Designing a minibinder against the methyltransferase RsmD

The target is 16S rRNA (guanine(966)-N(2))-methyltransferase RsmD from Bacteroidota.

Target sequence: MRIISGSLKGKRITAPSNLPVRPTTDFAKEALFNIINNQWYFDEIVVLDLFSGIGSISLEFASRGAKKVTSVDNYFGCVKFLEETSKKLELDNIINTQKNDAIKYVSKKAVKGYDIVFADPPYDLAEEDYKKLLDGVLENGWLEEEGNFILEHPDSIKFEDHPRFVQHKKYGNVHFSFFE

Starting binder sequence: SARDLTDEELSRLFFRYVDENPNAMAEFERFRDANGGSPDSDHEYDLMLEFRRQVAIREEARR

This is the structural model for those sequences.
Amino acid sequence: MRIISGSLKGKRITAPSNLPVRPTTDFAKEALFNIINNQWYFDEIVVLDLFSGIGSISLEFASRGAKKVTSVDNYFGCVKFLEETSKKLELDNIINTQKNDAIKYVSKKAVKGYDIVFADPPYDLAEEDYKKLLDGVLENGWLEEEGNFILEHPDSIKFEDHPRFVQHKKYGNVHFSFFE
Amino acid sequence: SARDLTDEELSRLFFRYVDENPNAMAEFERFRDANGGSPDSDHEYDLMLEFRRQVAIREEARR
């Protein structure tokens, strides 16, 4: 994966080939962060990255100067990789990794809200589990008052009828739906 | 001038173009395919960087 902008712009990060990850395309990642950059100052935001994988999104937020990033993934190999990579890149003061099931994590009441919650669940996630994820993030205090939940999903599922839906963006086969 | 834009300025202008033009993604995909790219490759991203500069120059000339 490639870090697109910020203090680590142009840095390439190679994960072990045995990790079961689907990276968001560099195109879609640049598109997403362009939208975020138009709405927020990175150094003022606190981020929750659910299903963080090898940390492509978490590292991009940190490189662009996010105040804090909490990265949640259930797969130990991914959590370990991101933790070690963060230390190597001197981003461990920004990125905090947690091994947990993301849906279970947000099913509990939040201690505090986040300015941005991002989730990139596996594309084979059941529609019922998308609902649990949305309910957890939106109803359990995980968003700050003006925060956004950003969900990456395939073409096969749509959220435009959700009462908290704000907008949808499509970049190739990658979809982002925004909630507030 | 479009040839003097930073990477950040090019990115902003390009994604505005994509948002305003429903065929922009298909146009890029044709450019990528014509230049030996493939989806989700490092070569695709490098082609996107070239394409966005071409779009910026073209859009400047249309103003």

Every structure and every effect on binding described here is a computed prediction, not a measurement.

Problem: Is the binder's D7W mutant predicted to strengthen or weaken binding to the target?

Solution: It is predicted to weaken it greatly, so the starting design remains the incumbent, the best so far. Asp7, in the binder's first helix, forms a salt bridge with the target's Lys9. With tryptophan there, the binder cannot be placed reliably on the target. A bulky, neutral ring is probably a poor substitute for a small acid facing a lysine.

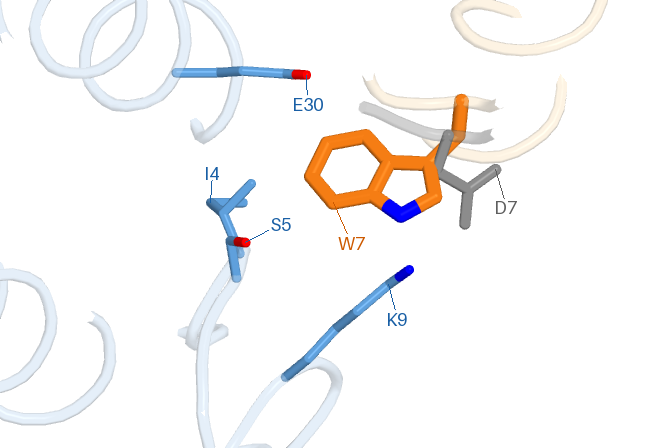
D7W is shown near the target's Ile4, Ser5, Lys9 and Glu30, with the old side chain gray, the new one orange and target residues blue. Throughout, dashed lines are the polar contacts of just the one model drawn; the text counts only contacts that most of the models share.

Problem: Does A24G compromise predicted binding?

Solution: It doesn't; predicted binding strengthens, and this mutant becomes the incumbent. Neither alanine nor glycine at this second-helix position keeps in contact with the target. Elsewhere, the binder's Glu8 gains a hydrogen bond to the target's Ser5, and its Tyr45 settles against the target's Phe27 and Glu30, while its Asp42 loses a salt bridge to the target's Arg12. Removing a methyl group may let the helices shift slightly.

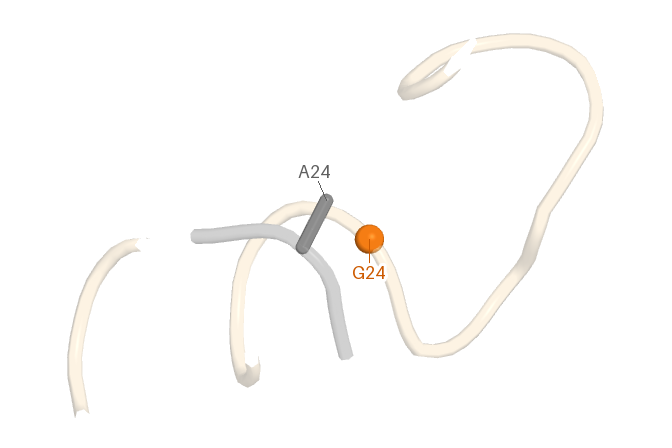
A24G is shown, with no target residue near enough to draw.

Problem: Is E50R predicted to be a better binder, a worse binder, or equivalent?

Solution: Equivalent, and the incumbent stays. Position 50, in the binder's third helix, has no lasting contact with the target as glutamate or arginine, which probably explains why reversing its charge matters so little.

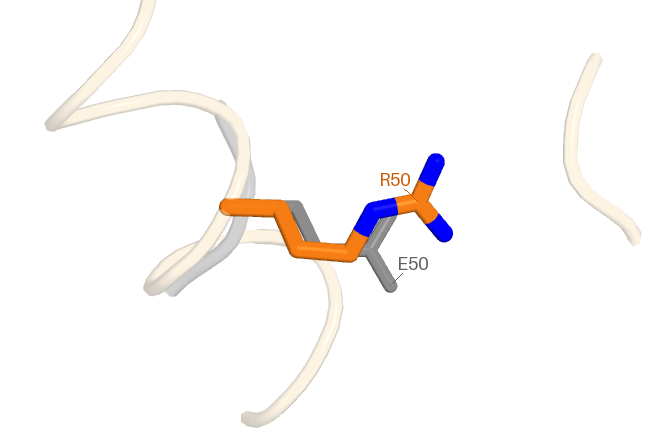
E50R is shown without any target residue in range.

Problem: Does E29D improve predicted binding to the target?

Solution: No, it makes predicted binding worse and is dropped. Glu29, in the binder's second helix, just grazes the target's Gly172, and the shorter aspartate loses that touch. So faint a contact is a thin explanation; aspartate's poorer fit in helices may also contribute.

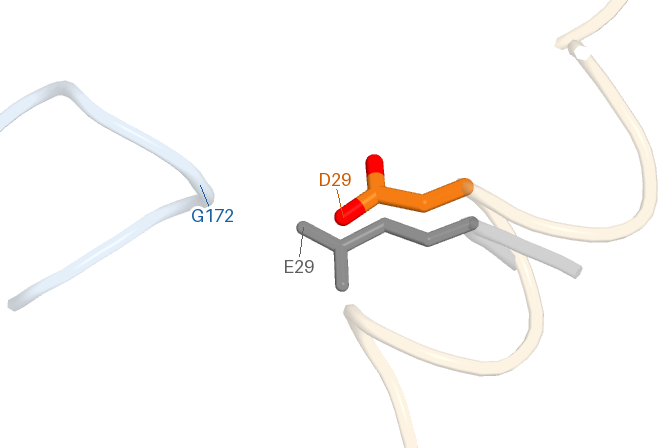
E29D is shown beside the target's Gly172.

Problem: Is L13E together with N23D predicted to bring a gain in affinity?

Solution: Yes, predicted affinity improves, and the double mutant becomes the incumbent, keeping A24G. The swaps add acids to the binder's first and second helices, at positions that do not engage the target before or after. The binder's Glu44 now rests against the target's Phe27. Meanwhile its Asp7 loses packing against the target's Lys9, and its Tyr45 loses contact with the target's Arg2 and a hydrogen bond to the target's Glu30. These shifts do not clearly explain the gain, and neither swap can be credited alone.

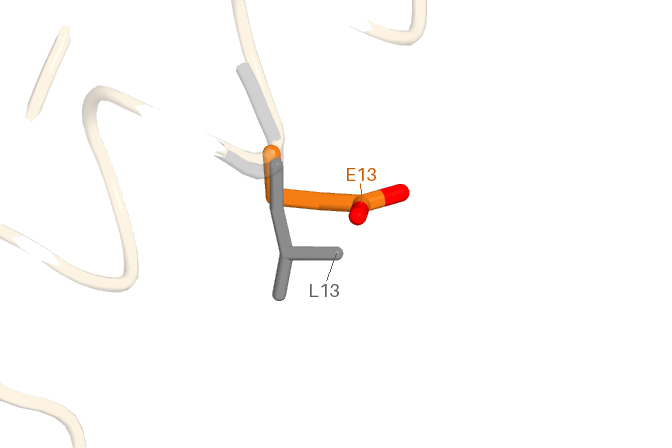
L13E is shown, with no target residue close enough to include.

Problem: In this incumbent, is E50R predicted to strengthen or weaken binding?

Solution: Neither; predicted binding stays about the same, and the swap is not kept. Again, neither side chain at this third-helix position engages the target, so its indifference to charge holds in both backgrounds.

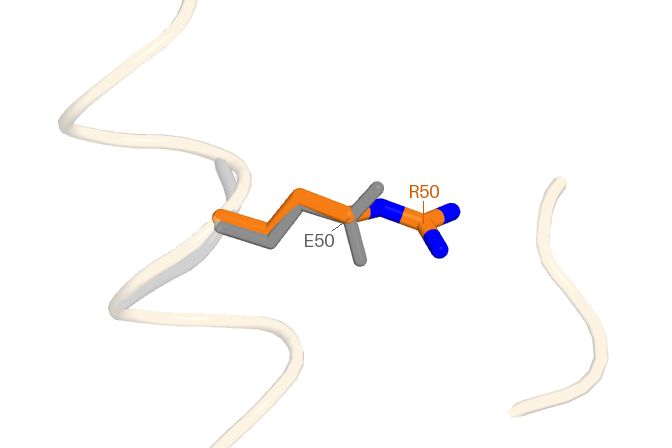
E50R is shown with no target residue nearby to draw.

Problem: Does Y17L compromise predicted binding?

Solution: Yes, predicted binding is badly compromised, and the incumbent stands. Neither tyrosine nor leucine at this first-helix position holds on to the target. The binder's Glu8 loses its salt bridge to the target's Lys9. On the other hand, the binder's Asp40 meets the target's Thr25, and its Tyr45 regains its contact with the target's Arg2 and hydrogen bond to the target's Glu30. These mixed changes do not account for so large a drop.

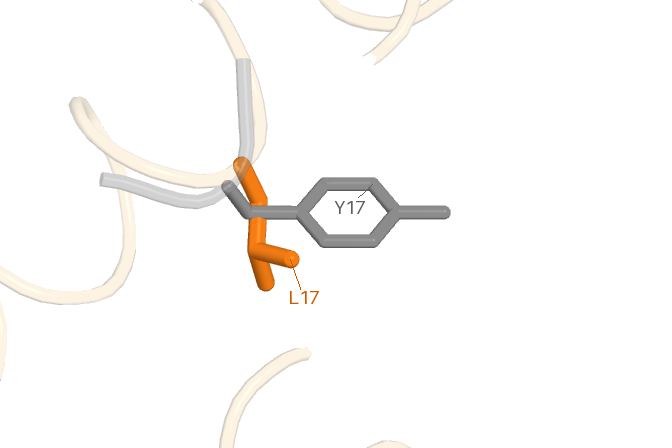
Y17L is shown, with the target too distant to draw.

Problem: Should R3E be expected to give a better binder, a worse binder, or an equivalent one?

Solution: An equivalent one, so Arg3 is retained. It lies in the loop at the binder's N-terminus, where neither arginine nor glutamate finds a regular partner on the target. Making the binder more acidic is evidently not enough in itself.

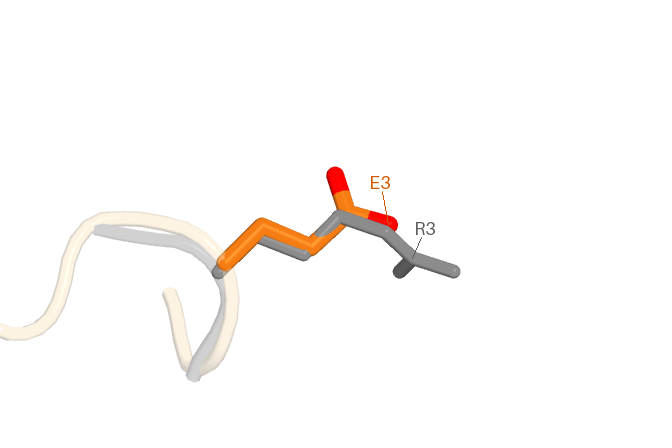
R3E is shown without target residues, none being close enough.

Problem: Does S11R improve modelled binding to the target?

Solution: No, it makes modelled binding much worse and is discarded. Ser11, in the binder's first helix, sits against the target's Glu30 and hydrogen-bonds to it. Arginine makes a salt bridge with that glutamate and touches the target's Ile4, but it also brings positive charge near the target's Arg64. The binder's Tyr45 gains contact with the target's Arg2, yet its Asp7 and Glu8 both lose their bridges to the target's Lys9, and Glu8 loses its bond to the target's Ser5. The long, charged side chain seems to unseat more than it adds.

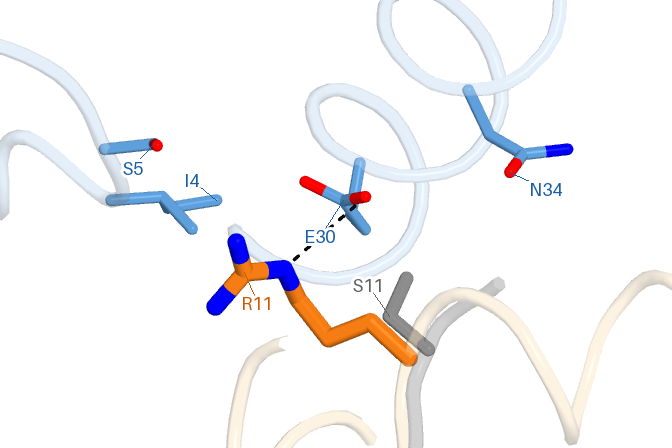
S11R is shown among the target's Ile4, Ser5, Glu30 and Asn34.

Problem: Is F14M predicted to be a gain-of-affinity swap?

Solution: No, it reduces predicted affinity, and Phe14 stays. This ring in the binder's first helix lies against the target's Phe27, a contact that methionine fails to maintain. Both side chains are hydrophobic, so the broad, rigid aromatic surface is probably what counts.

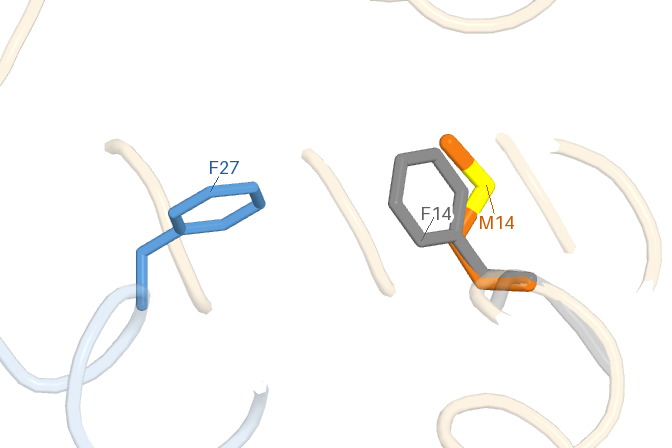
F14M is shown next to the target's Phe27.

Problem: Is the mutant combining Y17L and R52Q predicted to strengthen or weaken binding?

Solution: Neither; predicted binding is about level with the incumbent's, and the pair is not adopted. The binder's Arg52, in the third helix, bridges to the target's Glu30 in the starting design but no longer does so in the incumbent. Gln52 makes no lasting contact either, nor does position 17 in either form. Since Y17L alone does far worse, R52Q appears to offset it, though the contacts do not show how.

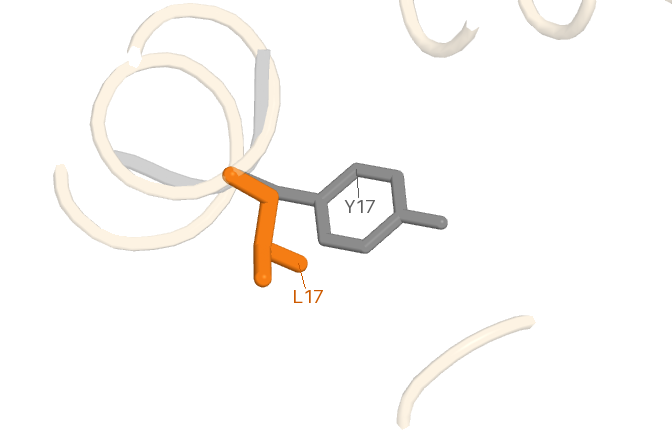
Y17L is shown, with no target residue within drawing range.

Problem: Is E8I expected to compromise binding?

Solution: Yes, predicted binding suffers, and the incumbent is unchanged. Glu8, in the binder's first helix, hydrogen-bonds to the target's Ser5 and lies along the target's Lys9, forming a salt bridge. Isoleucine can make neither polar bond and only brushes Ser5. The binder's Asp7 also loses its bridge to Lys9, and a new contact between the binder's Met25 and the target's Gly172 does not appear to compensate.

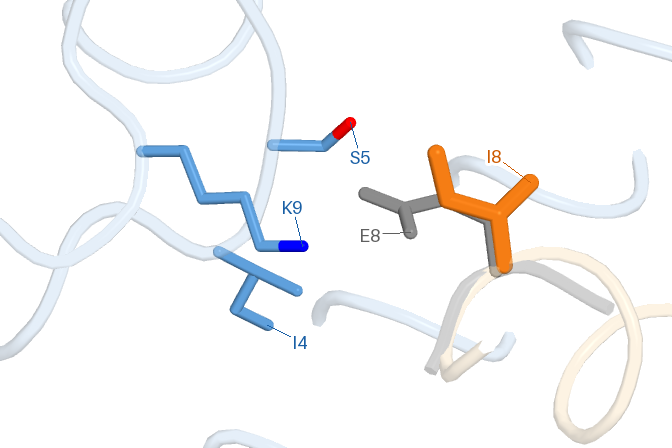
E8I is shown with the target's Ile4, Ser5 and Lys9.

Problem: Is F28M predicted to be a better binder, a worse binder, or equivalent?

Solution: A far worse binder by prediction, so it is set aside. Phe28, in the binder's second helix, has only a glancing contact with the target's Phe27 in the incumbent, yet the methionine mutant yields no dependable bound arrangement. That light touch hardly explains the result. The ring may also brace the binder's own helices around Phe27.

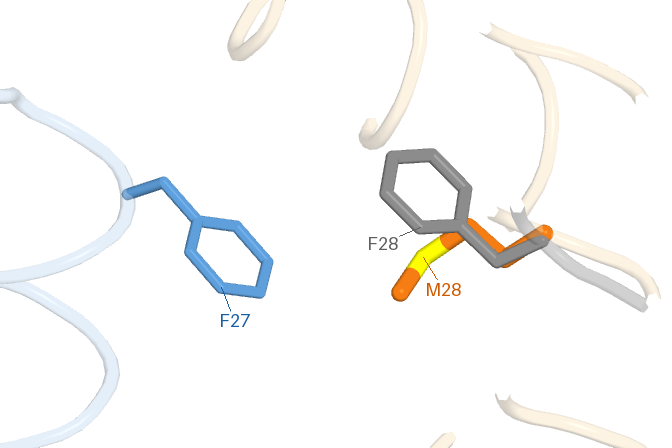
F28M is shown near the target's Phe27, with the mutant laid onto the earlier design's pose.

Problem: Does D19M improve computed binding to the target?

Solution: No, computed binding becomes much worse, and Asp19 is kept. From the binder's first helix, it forms a salt bridge with the target's Lys169 and both touches and hydrogen-bonds to the target's Tyr171. Methionine keeps none of this, and the binder's Asp7 also lets go of the target's Lys9. This patch seems to need a charged hydrogen-bond acceptor, which a greasy side chain cannot supply.

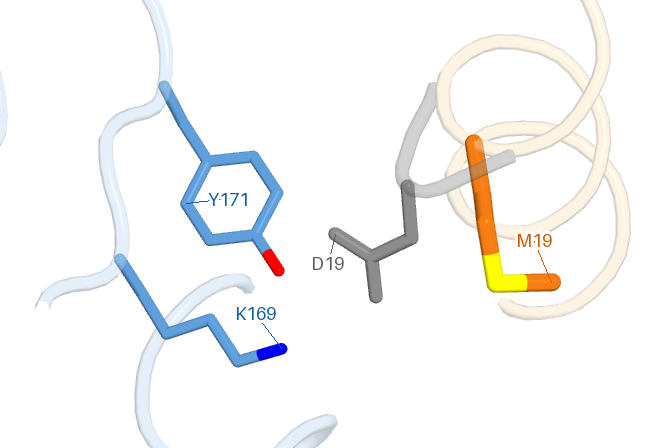
D19M is shown beside the target's Lys169 and Tyr171.

Problem: Is F15L expected to be a gain-of-affinity swap?

Solution: No, it sharply reduces predicted affinity and is not carried forward. Phe15, in the binder's first helix, nestles among the target's Phe27, Glu30, Ala31, Asn34 and Tyr171, spanning a helix and a strand. With leucine, no trustworthy complex emerges. The smaller, branched side chain probably cannot fill the space or match the ring's fit against the target's aromatics.

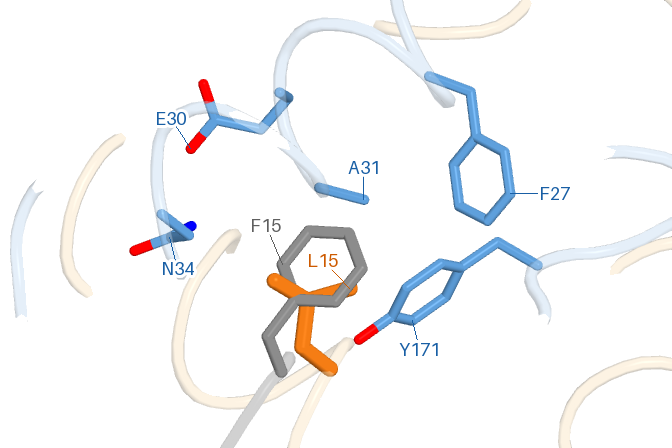
F15L is shown amid the target's Phe27, Glu30, Ala31, Asn34 and Tyr171.

Problem: Is H43N predicted to strengthen or weaken binding to the target?

Solution: It is predicted to strengthen it, and this mutant becomes the incumbent. Position 43 lies near the start of the binder's third helix, and neither histidine nor asparagine there keeps hold of the target. The contacts leave the gain unexplained, though a local effect on the helix is possible.

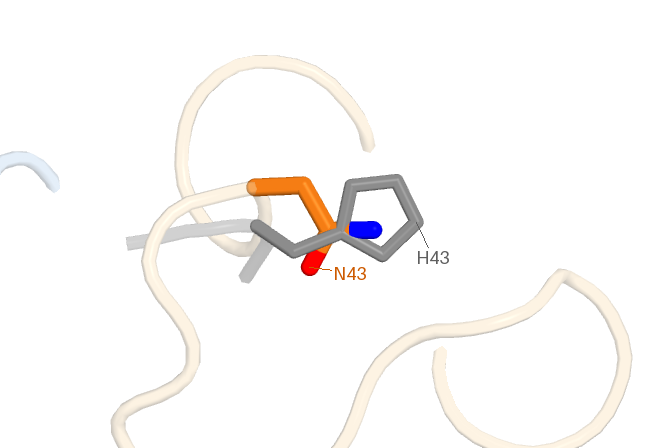
H43N is shown, with no target residue close enough to appear.

The best design overall carries L13E, N23D, A24G and H43N. It is predicted to bind far better than the starting design, with a confidently modelled interface.

Final binder sequence: SARDLTDEELSREFFRYVDENPDGMAEFERFRDANGGSPDSDNEYDLMLEFRRQVAIREEARR

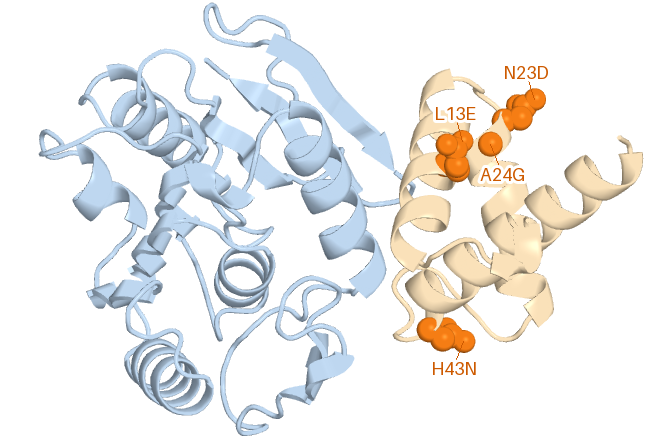
The whole final complex is shown with the target pale blue, the binder pale orange and the side chains that differ from the start as orange spheres.

For this target, the predictions favor a hydrophobic center built around its Phe27 and Tyr171. The binder's Phe15 reaches both, and Phe14 adds a second ring against Phe27. These positions and the nearby Phe28 do better as aromatics than with the aliphatic replacements tried. The binder's Val18, Met25, Glu44, Tyr45 and Met48 complete the packing, though none is tested by a swap.

Around that center, the predictions favor binder acids facing the target's basic residues: Asp7 and Glu8 at Lys9, Asp19 at Lys169 and Tyr171, and the untested Asp46 at Arg2. The binder's Asp40, also untested, adds a hydrogen bond to the target's Asn173. Opposite the target's Glu30, a small hydrogen-bonding serine at binder position 11 is preferred to arginine.

The swaps to avoid, on these predictions, are hydrophobic replacements for the acids at binder positions 7, 8 and 19, arginine at 11, loss of the three phenylalanine rings, shortening Glu29, and Y17L on its own. All four retained swaps lie at positions without lasting target contact, so the predictions favor preserving the contacting side chains and seeking gains in the framework that holds them.